The starting design is a 91-residue minibinder with four helices, modelled against a patch of helices and loops on a DUF2132 domain-containing protein.

Target sequence: MKSIDPLHGVTLEAILTQLVAHYGWPELGQRIRIRCFNFDASIPSSLKFLRRTPWARQQVEDLYRDYVRQTAPQVRPPDSGTPAPEA

Starting binder: SKLKKFLKDVFGVPSDKKLRKLAKKLNEDPSEENLMNVIKTVIEVIFSEIKENLKEMKKTNSEEEREAHYKEESKAAKKIVKKLIEAFENQ

Predicted complex (target, then binder):
């Protein structure tokens, strides 16, 4: 497999940390309606829940894919063959 | 107060609009009526979420896993309510 998934090389903890930093707990809890995002929310408690709960983990991973897509930097090809001016 | 601290720490900025309004009202007027309204709404919110999550788990998870989820989340809900009542009684 040679395609790049936005999740490649990214831990669940890193995913959750970035989503919390971007959305905050209140908006994250609105988008993914689970108790651990809405009541006494924390990274450790949410990781514990997500690691044992594949359907919820999938929702978090899908949200992260959307987040990365929305924030991905624009990549432009470099101009080819422009020589430096001679001194 | 312990009640003000509990409402800030546990609910933070709750996403549920009705719960947020009732928690604010309880903080401003700590009465048994306002306490019961918050408790009722906490139960409604959490168990509504449990029902939706169990429906999703039917697609991908065994009956044993769904039962464990229900028990675990019900225990979490009871703990939240118990702590809320304790905070109210100790203010």
């Amino acid at each position: 497999m040679k395609s790049i998934d936005p999740l490649h090389g990214v831990t669940l903890e890193a995913i959750l940390t970035q989503l919390v930093a971007h959305y905050g707990w209140p908006e994250l809890g609105q988008r993914i309606r689970i108790r651990c995002f809405n009541f006494d929310a924390s990274i450790p408690s949410s990781l514990k829940f997500l690691r044992r709960t594949p359907w919820a983990r999938q929702q978090v991973e899908d949200l992260y894919r959307d987040y990365v897509r929305q924030t991905a930097p624009q990549v432009r090809p470099p101009d080819s063959g422009t020589p430096a001016p001679e001194a | 107060s312990k009640l003000k601290k509990f409402l800030k720490d546990v609910f933070g900025v709750p996403s549920d609009k009705k719960l947020r309004k009732l928690a604010k009202k309880l903080n401003e007027d700590p009465s048994e009526e306002n306490l019961m309204n918050v408790i009722k709404t906490v139960i409604e919110v959490i168990f509504s979420e449990i029902k939706e999550n169990l429906k999703e788990m039917k697609k991908t998870n065994s009956e044993e896993e769904r039962e464990a989820h229900y028990k675990e989340e019900s225990k979490a809900a009871k703990k939240i309510v118990k702590k809320l009542i304790e905070a109210f009684e100790n203010q």

The binder gathers F11, L19, V42, V45, I46 and I80 around F39, a loop residue of the target. It also surrounds target R35: I46 and A76 lie against it, E73 forms a salt bridge, and E49 hydrogen bonds to its backbone. On one flank, binder V10, V13 and S15 meet target D40, P26, Q30 and N38. On the other, binder N53 and M57 rest on target W55, while binder H69 and E72 reach target F49 and R52, respectively.

All structures and outcomes here come from computation, and none has been measured. Every change is to the binder, and each mutant is built on and compared with the best design so far, which I call the template.

## Mutant 1: V13N

V13, in the loop after helix 1, rests against target P26. Predicted binding strength for V13N seems level with the template. The asparagine lies against target W25 instead, so one peripheral contact may simply replace another. The template keeps valine.

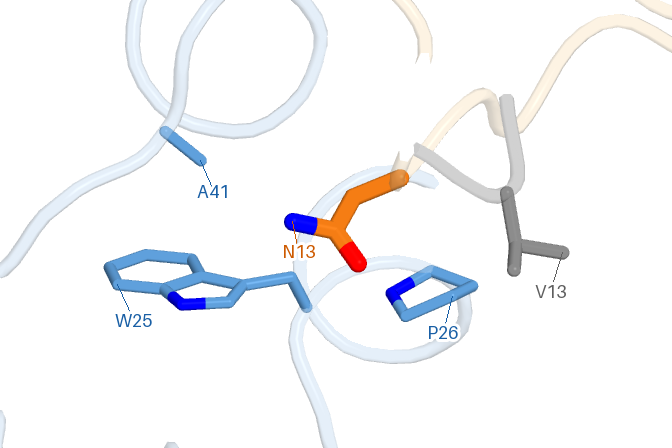
V13N near target W25, P26 and A41, with the old side chain in gray, the new one in orange and target residues in blue. Each close-up shows one of several predicted models, with close polar atoms joined by dashes; the text follows the consensus of the predictions, so the two can differ.

## Mutant 2: E72L

Consider E72L, which replaces a helix 4 glutamate that pairs with target R52. Predicted affinity is lowered relative to the template. The mutant cannot be placed reliably, but leucine cannot form a salt bridge, which is the likely cost.

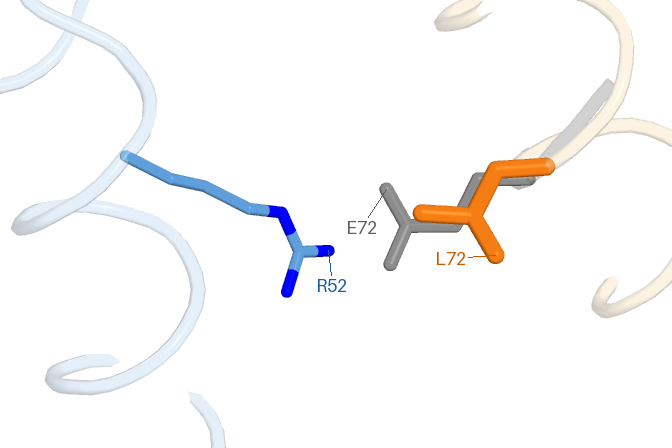
E72L beside target R52, overlaid on the template's pose.

## Mutant 3: F11L and I46Y

Loop residue F11 and helix 3 residue I46 both touch target F39, and I46 also meets target R35. The prediction for F11L with I46Y is a probable impairment. There is no trustworthy model of the new contacts. Shrinking one side chain and enlarging the other may spoil the fit around F39, though either could be responsible alone.

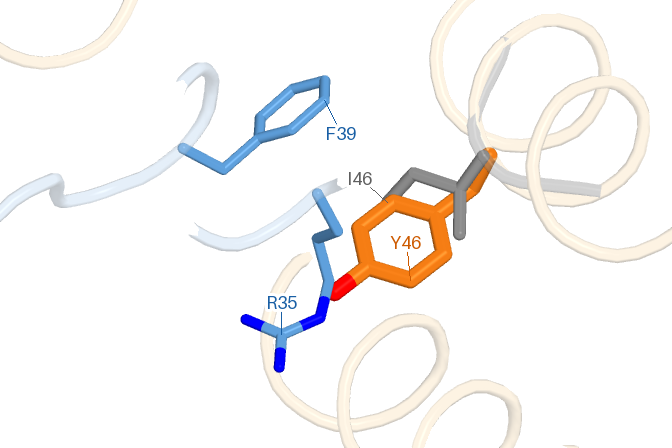
I46Y with target R35 and F39, overlaid on the template's pose.

## Mutant 4: E49F

Binder E49, on helix 3, hydrogen bonds to the backbone of target R35. Predicted binding strength for E49F seems far higher than for the template. The ring lies across target R33, I34, R35 and N38. Nearby, binder E52 gains a salt bridge with target R33, and binder N53 a hydrogen bond to that residue's backbone.

Arginines have long nonpolar stems, so even a charged patch can welcome a hydrophobic partner. The broader packing and the new polar contacts probably outweigh the lost hydrogen bond. This mutant becomes the template.

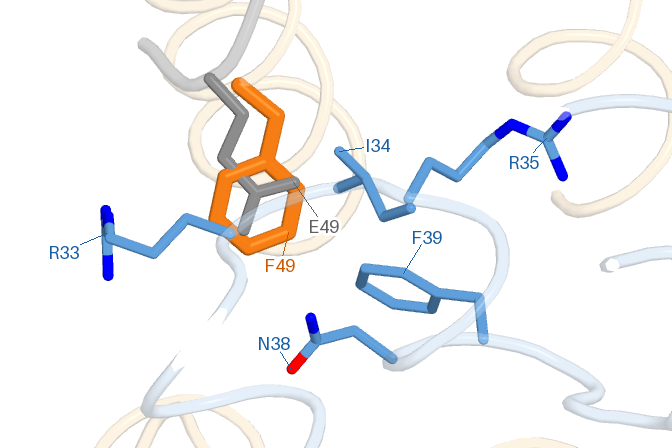
E49F among target R33, I34, R35, N38 and F39.

## Mutant 5: S15L and E73V

Consider S15L with E73V. Loop residue S15 touches target Q30 and hydrogen bonds to N38, while E73 on helix 4 pairs with target R35. Computed affinity is sharply lowered, and no dependable binding pose emerges. Both changes remove a polar group that has a partner, so either could explain the drop.

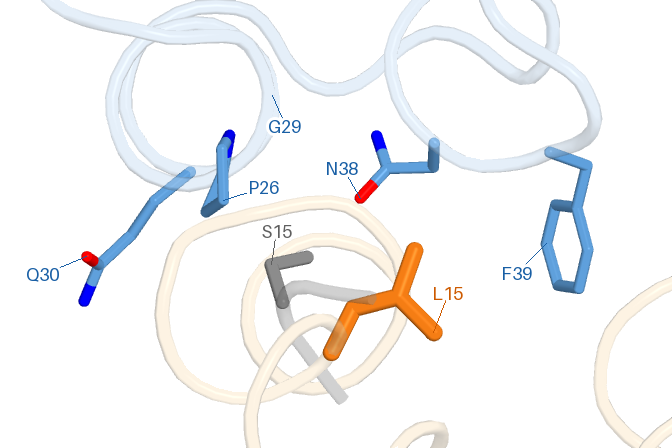
S15L near target P26, Q30 and N38, superimposed on the template's pose.

## Mutant 6: E52D and M57Q

On helix 3, E52 forms the salt bridge to target R33 and M57 leans on target W55. E52D with M57Q is predicted to be a large impairment. The new geometry is uncertain. Aspartate may be too short to reach R33, and glutamine may be too polar for the tryptophan face, but the effects cannot be separated.

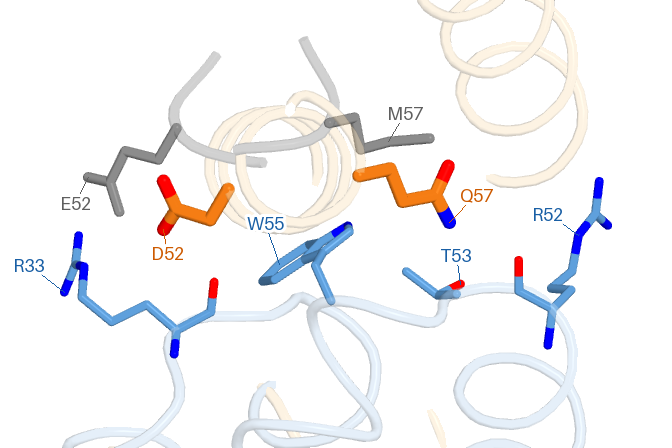
E52D and M57Q near target R33 and W55, overlaid on the template's pose.

## Mutant 7: D9P and F49Y

D9 on helix 1 only grazes target D40, while binder F49 covers target R33, I34, R35 and N38. With D9P and F49Y, modelled binding strength seems level with the template. Proline stays at the fringe of D40, tyrosine exchanges target I34 for F39, and binder S15 picks up target P26. Keeping an aromatic ring probably preserves most of the packing. Neither change is carried forward.

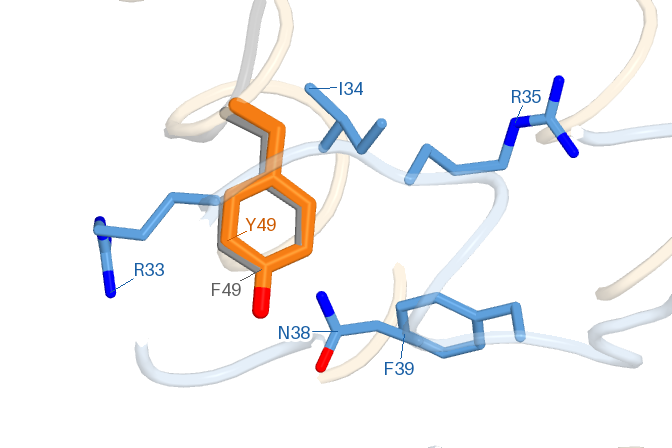
F49Y among target R33, I34, R35, N38 and F39.

## Mutant 8: E52R

Consider E52R, a charge reversal at the helix 3 partner of target R33. Expected affinity is lower than the template's. The new arginine still touches R33, but two positive charges now sit close together, and binder N53 loses its hydrogen bond to the R33 backbone. Trading attraction for repulsion is the likely cause.

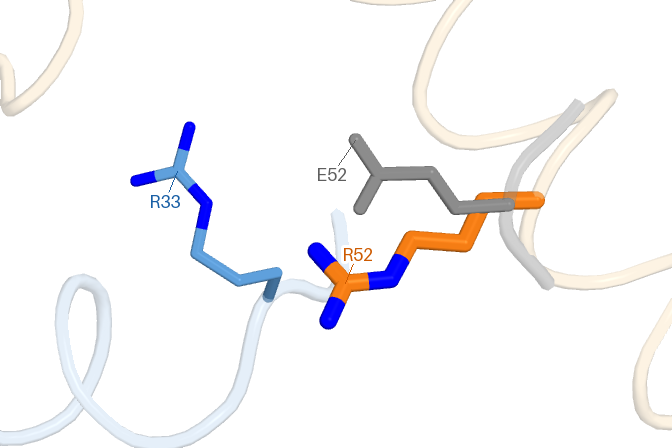
E52R beside target R33.

## Mutant 9: F49M

F49M puts a flexible side chain in place of the binder ring spanning target R33, I34, R35 and N38. The prediction is a probable wash. Methionine keeps only the R33 and N38 contacts, which suggests that hydrophobic bulk matters more here than aromaticity. The template retains phenylalanine.

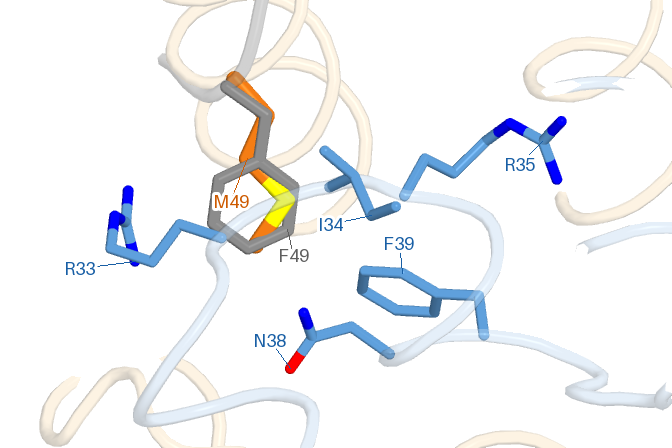
F49M with target R33, I34, R35, N38 and F39.

## Mutant 10: I46Y and N53T

On helix 3, I46 touches target R35 and F39, while N53 bonds to the target R33 backbone and rests on W55. Predicted binding for I46Y with N53T seems far weaker than for the template.

Tyrosine keeps both neighbours and adds a hydrogen bond to R35. Threonine touches target F49 and W55 but lacks the backbone bond. The binder also loses its E52 salt bridge, along with the contacts of S15 with target Q30 and V45 with target F39. These scattered losses probably outweigh the gain, though neither change can be singled out.

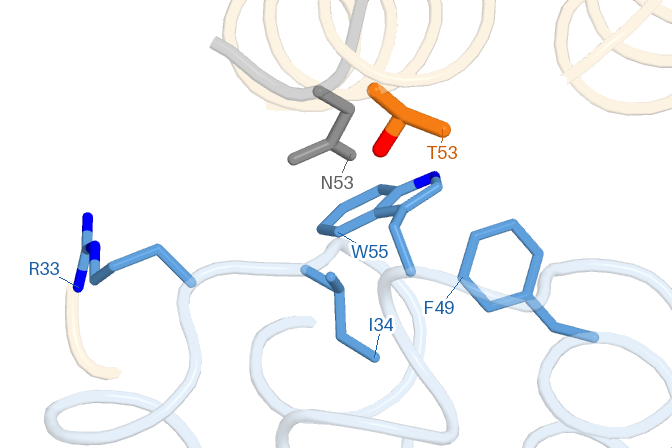
N53T near target R33, I34, F49 and W55.

## Mutant 11: N53I

Consider N53I alone, at the position that links the target R33 backbone and W55. Predicted affinity is greatly lowered, and the binder finds no convincing placement. Isoleucine's side chain cannot hydrogen bond and branches close to the helix, so both chemistry and shape may be at fault.

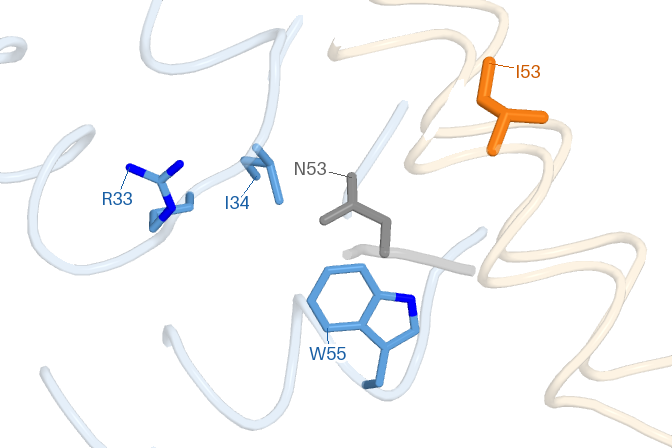
N53I near target R33, I34 and W55, superimposed on the template's pose.

## Mutant 12: E73K

E73 on helix 4 lies against target R35 and forms a salt bridge with it. E73K is computed to be a severe impairment. Its contacts are uncertain, but lysine would bring a positive charge up to the arginine, presumably repelling it.

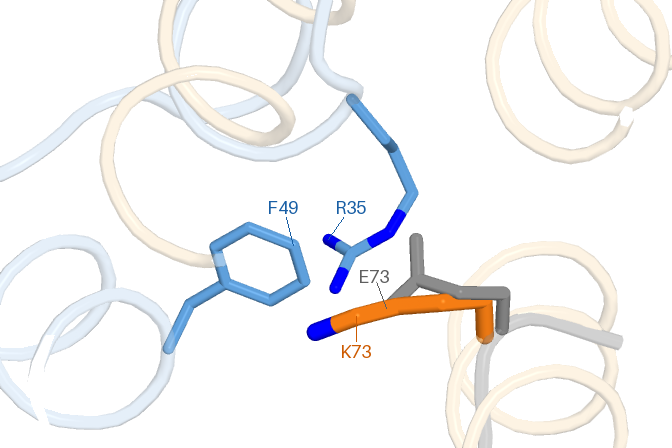
E73K with target R35 and F49, overlaid on the template's pose.

## Mutant 13: S15H and M57I

Loop residue S15 meets target Q30 and N38, and M57 on helix 3 meets target W55. Modelled binding strength for S15H with M57I seems far below the template's. No reliable pose is available to explain it. Histidine could crowd the serine's site, or isoleucine could lack methionine's reach.

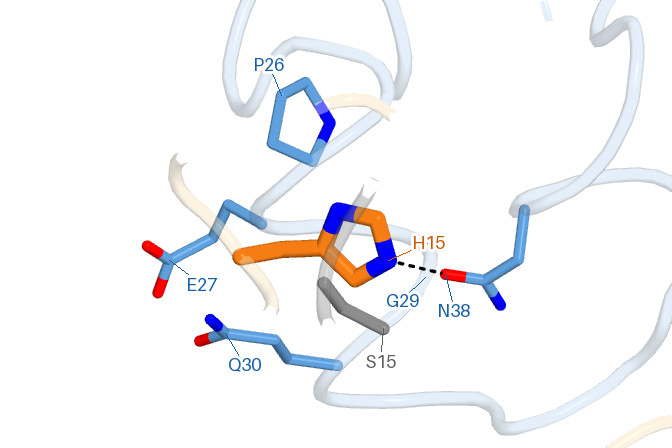
S15H near target P26, E27, G29, Q30 and N38.

## Mutant 14: V10T and S15G

Consider V10T with S15G. V10 on helix 1 shares a backbone-to-backbone hydrogen bond with target D40, and S15 touches target Q30 and bonds to N38. Predicted affinity is neither raised nor lowered. Threonine keeps the D40 bond, and glycine makes backbone hydrogen bonds with Q30 and N38. The main chain seems able to do much of the work at both sites. The template is unchanged.

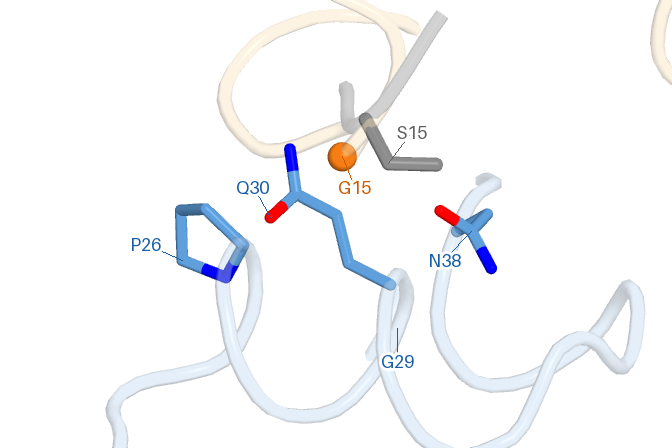
S15G near target P26, G29, Q30 and N38.

## Mutant 15: D9K and V13N

D9 on helix 1 hardly reaches target D40, and V13 in the following loop rests on target P26. The prediction for D9K with V13N is a probable improvement. Lysine lies against D40 and forms a salt bridge, asparagine meets target W25, and binder V10 gains contact with target F39.

V13N alone makes little difference in the starting design, which points toward the new charge pair, but D9K is never tested by itself. Both changes enter the template.

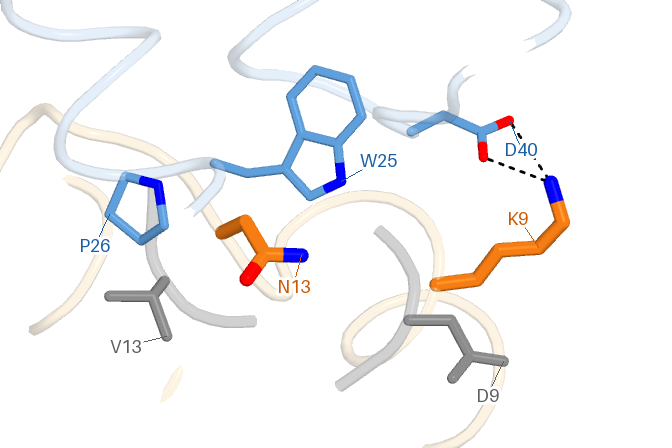
V13N and D9K with target W25, P26 and D40.

## Mutant 16: F11L and N53S

In this template, loop residue F11 touches target F39 and N53 on helix 3 touches target W55. Expected binding strength for F11L with N53S seems lower than for the template. Both smaller residues keep their partners, and binder E56 gains contact with W55. However, binder K9, V10 and N13 lose their packing against target D40, F39 and W25, respectively. That flank may be loosening, through either change or both.

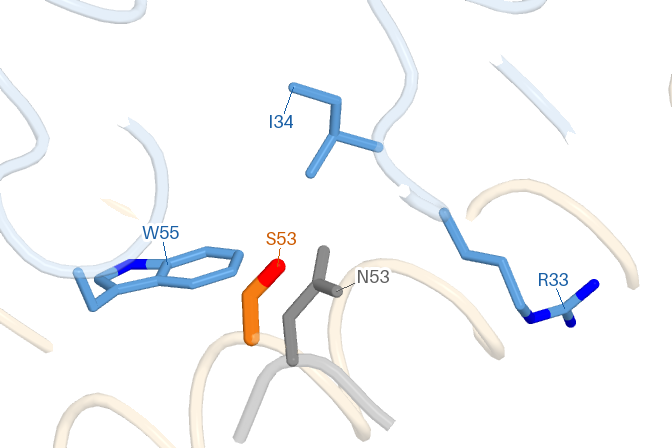
N53S near target R33, I34 and W55.

## Mutant 17: E73R

Consider E73R, which again replaces the helix 4 glutamate paired with target R35. Computed affinity falls steeply, and the pose is too uncertain to interpret. The result agrees with E73K and the mutant containing E73V, suggesting that R35 needs a negative partner here.

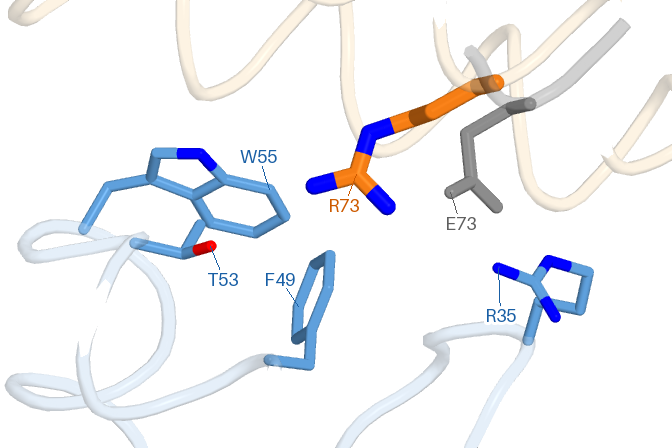
E73R near target R35, F49 and W55, overlaid on the template's pose.

## Mutant 18: L19A

L19 reaches from helix 2 to target F39. L19A is predicted to be a major impairment. Alanine scarcely reaches the ring, and the binder shifts: V10 and V42 lose contact with F39, and K9 no longer lies against target D40. Leucine's bulk probably helps seat the whole pocket.

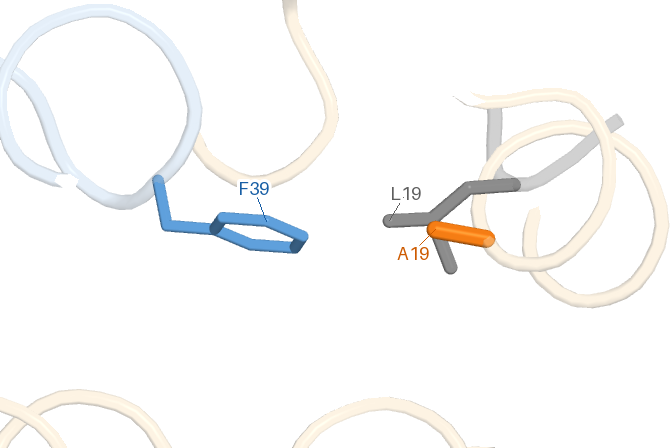
L19A beside target F39.

## Mutant 19: V42T

V42 on helix 3 also lines the pocket for target F39. Predicted binding strength for V42T seems higher than for the template. Threonine, nearly the same shape as valine, still touches F39, while binder V10 loses its contact with that ring. These contacts do not explain the gain. The change is kept.

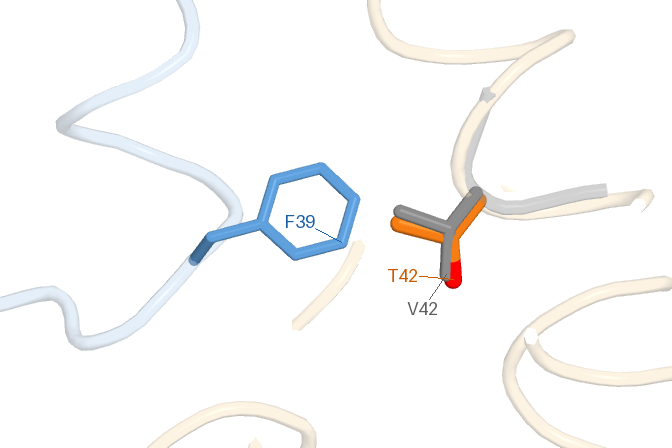
V42T beside target F39.

## What the target wants

The best design overall is mutant 19, which carries D9K, V13N, V42T and E49F. It is predicted to bind far better than the start, with a confidently modelled interface.

Final binder: SKLKKFLKKVFGNPSDKKLRKLAKKLNEDPSEENLMNVIKTTIEVIFSFIKENLKEMKKTNSEEEREAHYKEESKAAKKIVKKLIEAFENQ

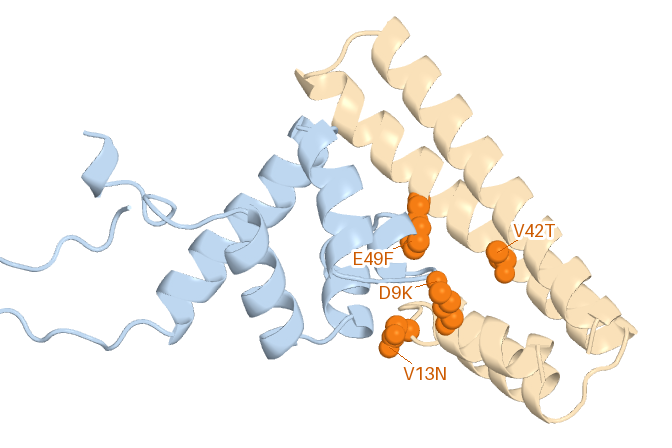
The final complex, with the target in pale blue, the binder in pale orange and side chains that differ from the start as orange spheres.

The predictions favor a mostly hydrophobic pocket around target F39, formed by binder F11, L19, T42, V45, I46 and I80. Position 19 needs bulk, while 42 does better with threonine than valine. Every mutant containing F11L or I46Y fares worse, although neither is tested alone.

Along target R33 to N38, they favor a large, uncharged side chain at binder position 49, where phenylalanine, methionine and apparently tyrosine perform alike. Asparagine is preferred at binder 53, between the target R33 backbone and W55. Methionine at 57 and a small residue at 15 are the safer choices, though that evidence comes from paired changes. Position 13 accepts valine or asparagine.

They also favor complementary charges: binder E52 against target R33, E73 against target R35 and probably K9 against target D40. Binder E72 is preferred over leucine in the starting design, although its salt bridge is absent from the final model. The main things to avoid are positive charges facing target R33 or R35, a beta-branched residue at binder 53, and a side chain at binder 19 too short to hold target F39.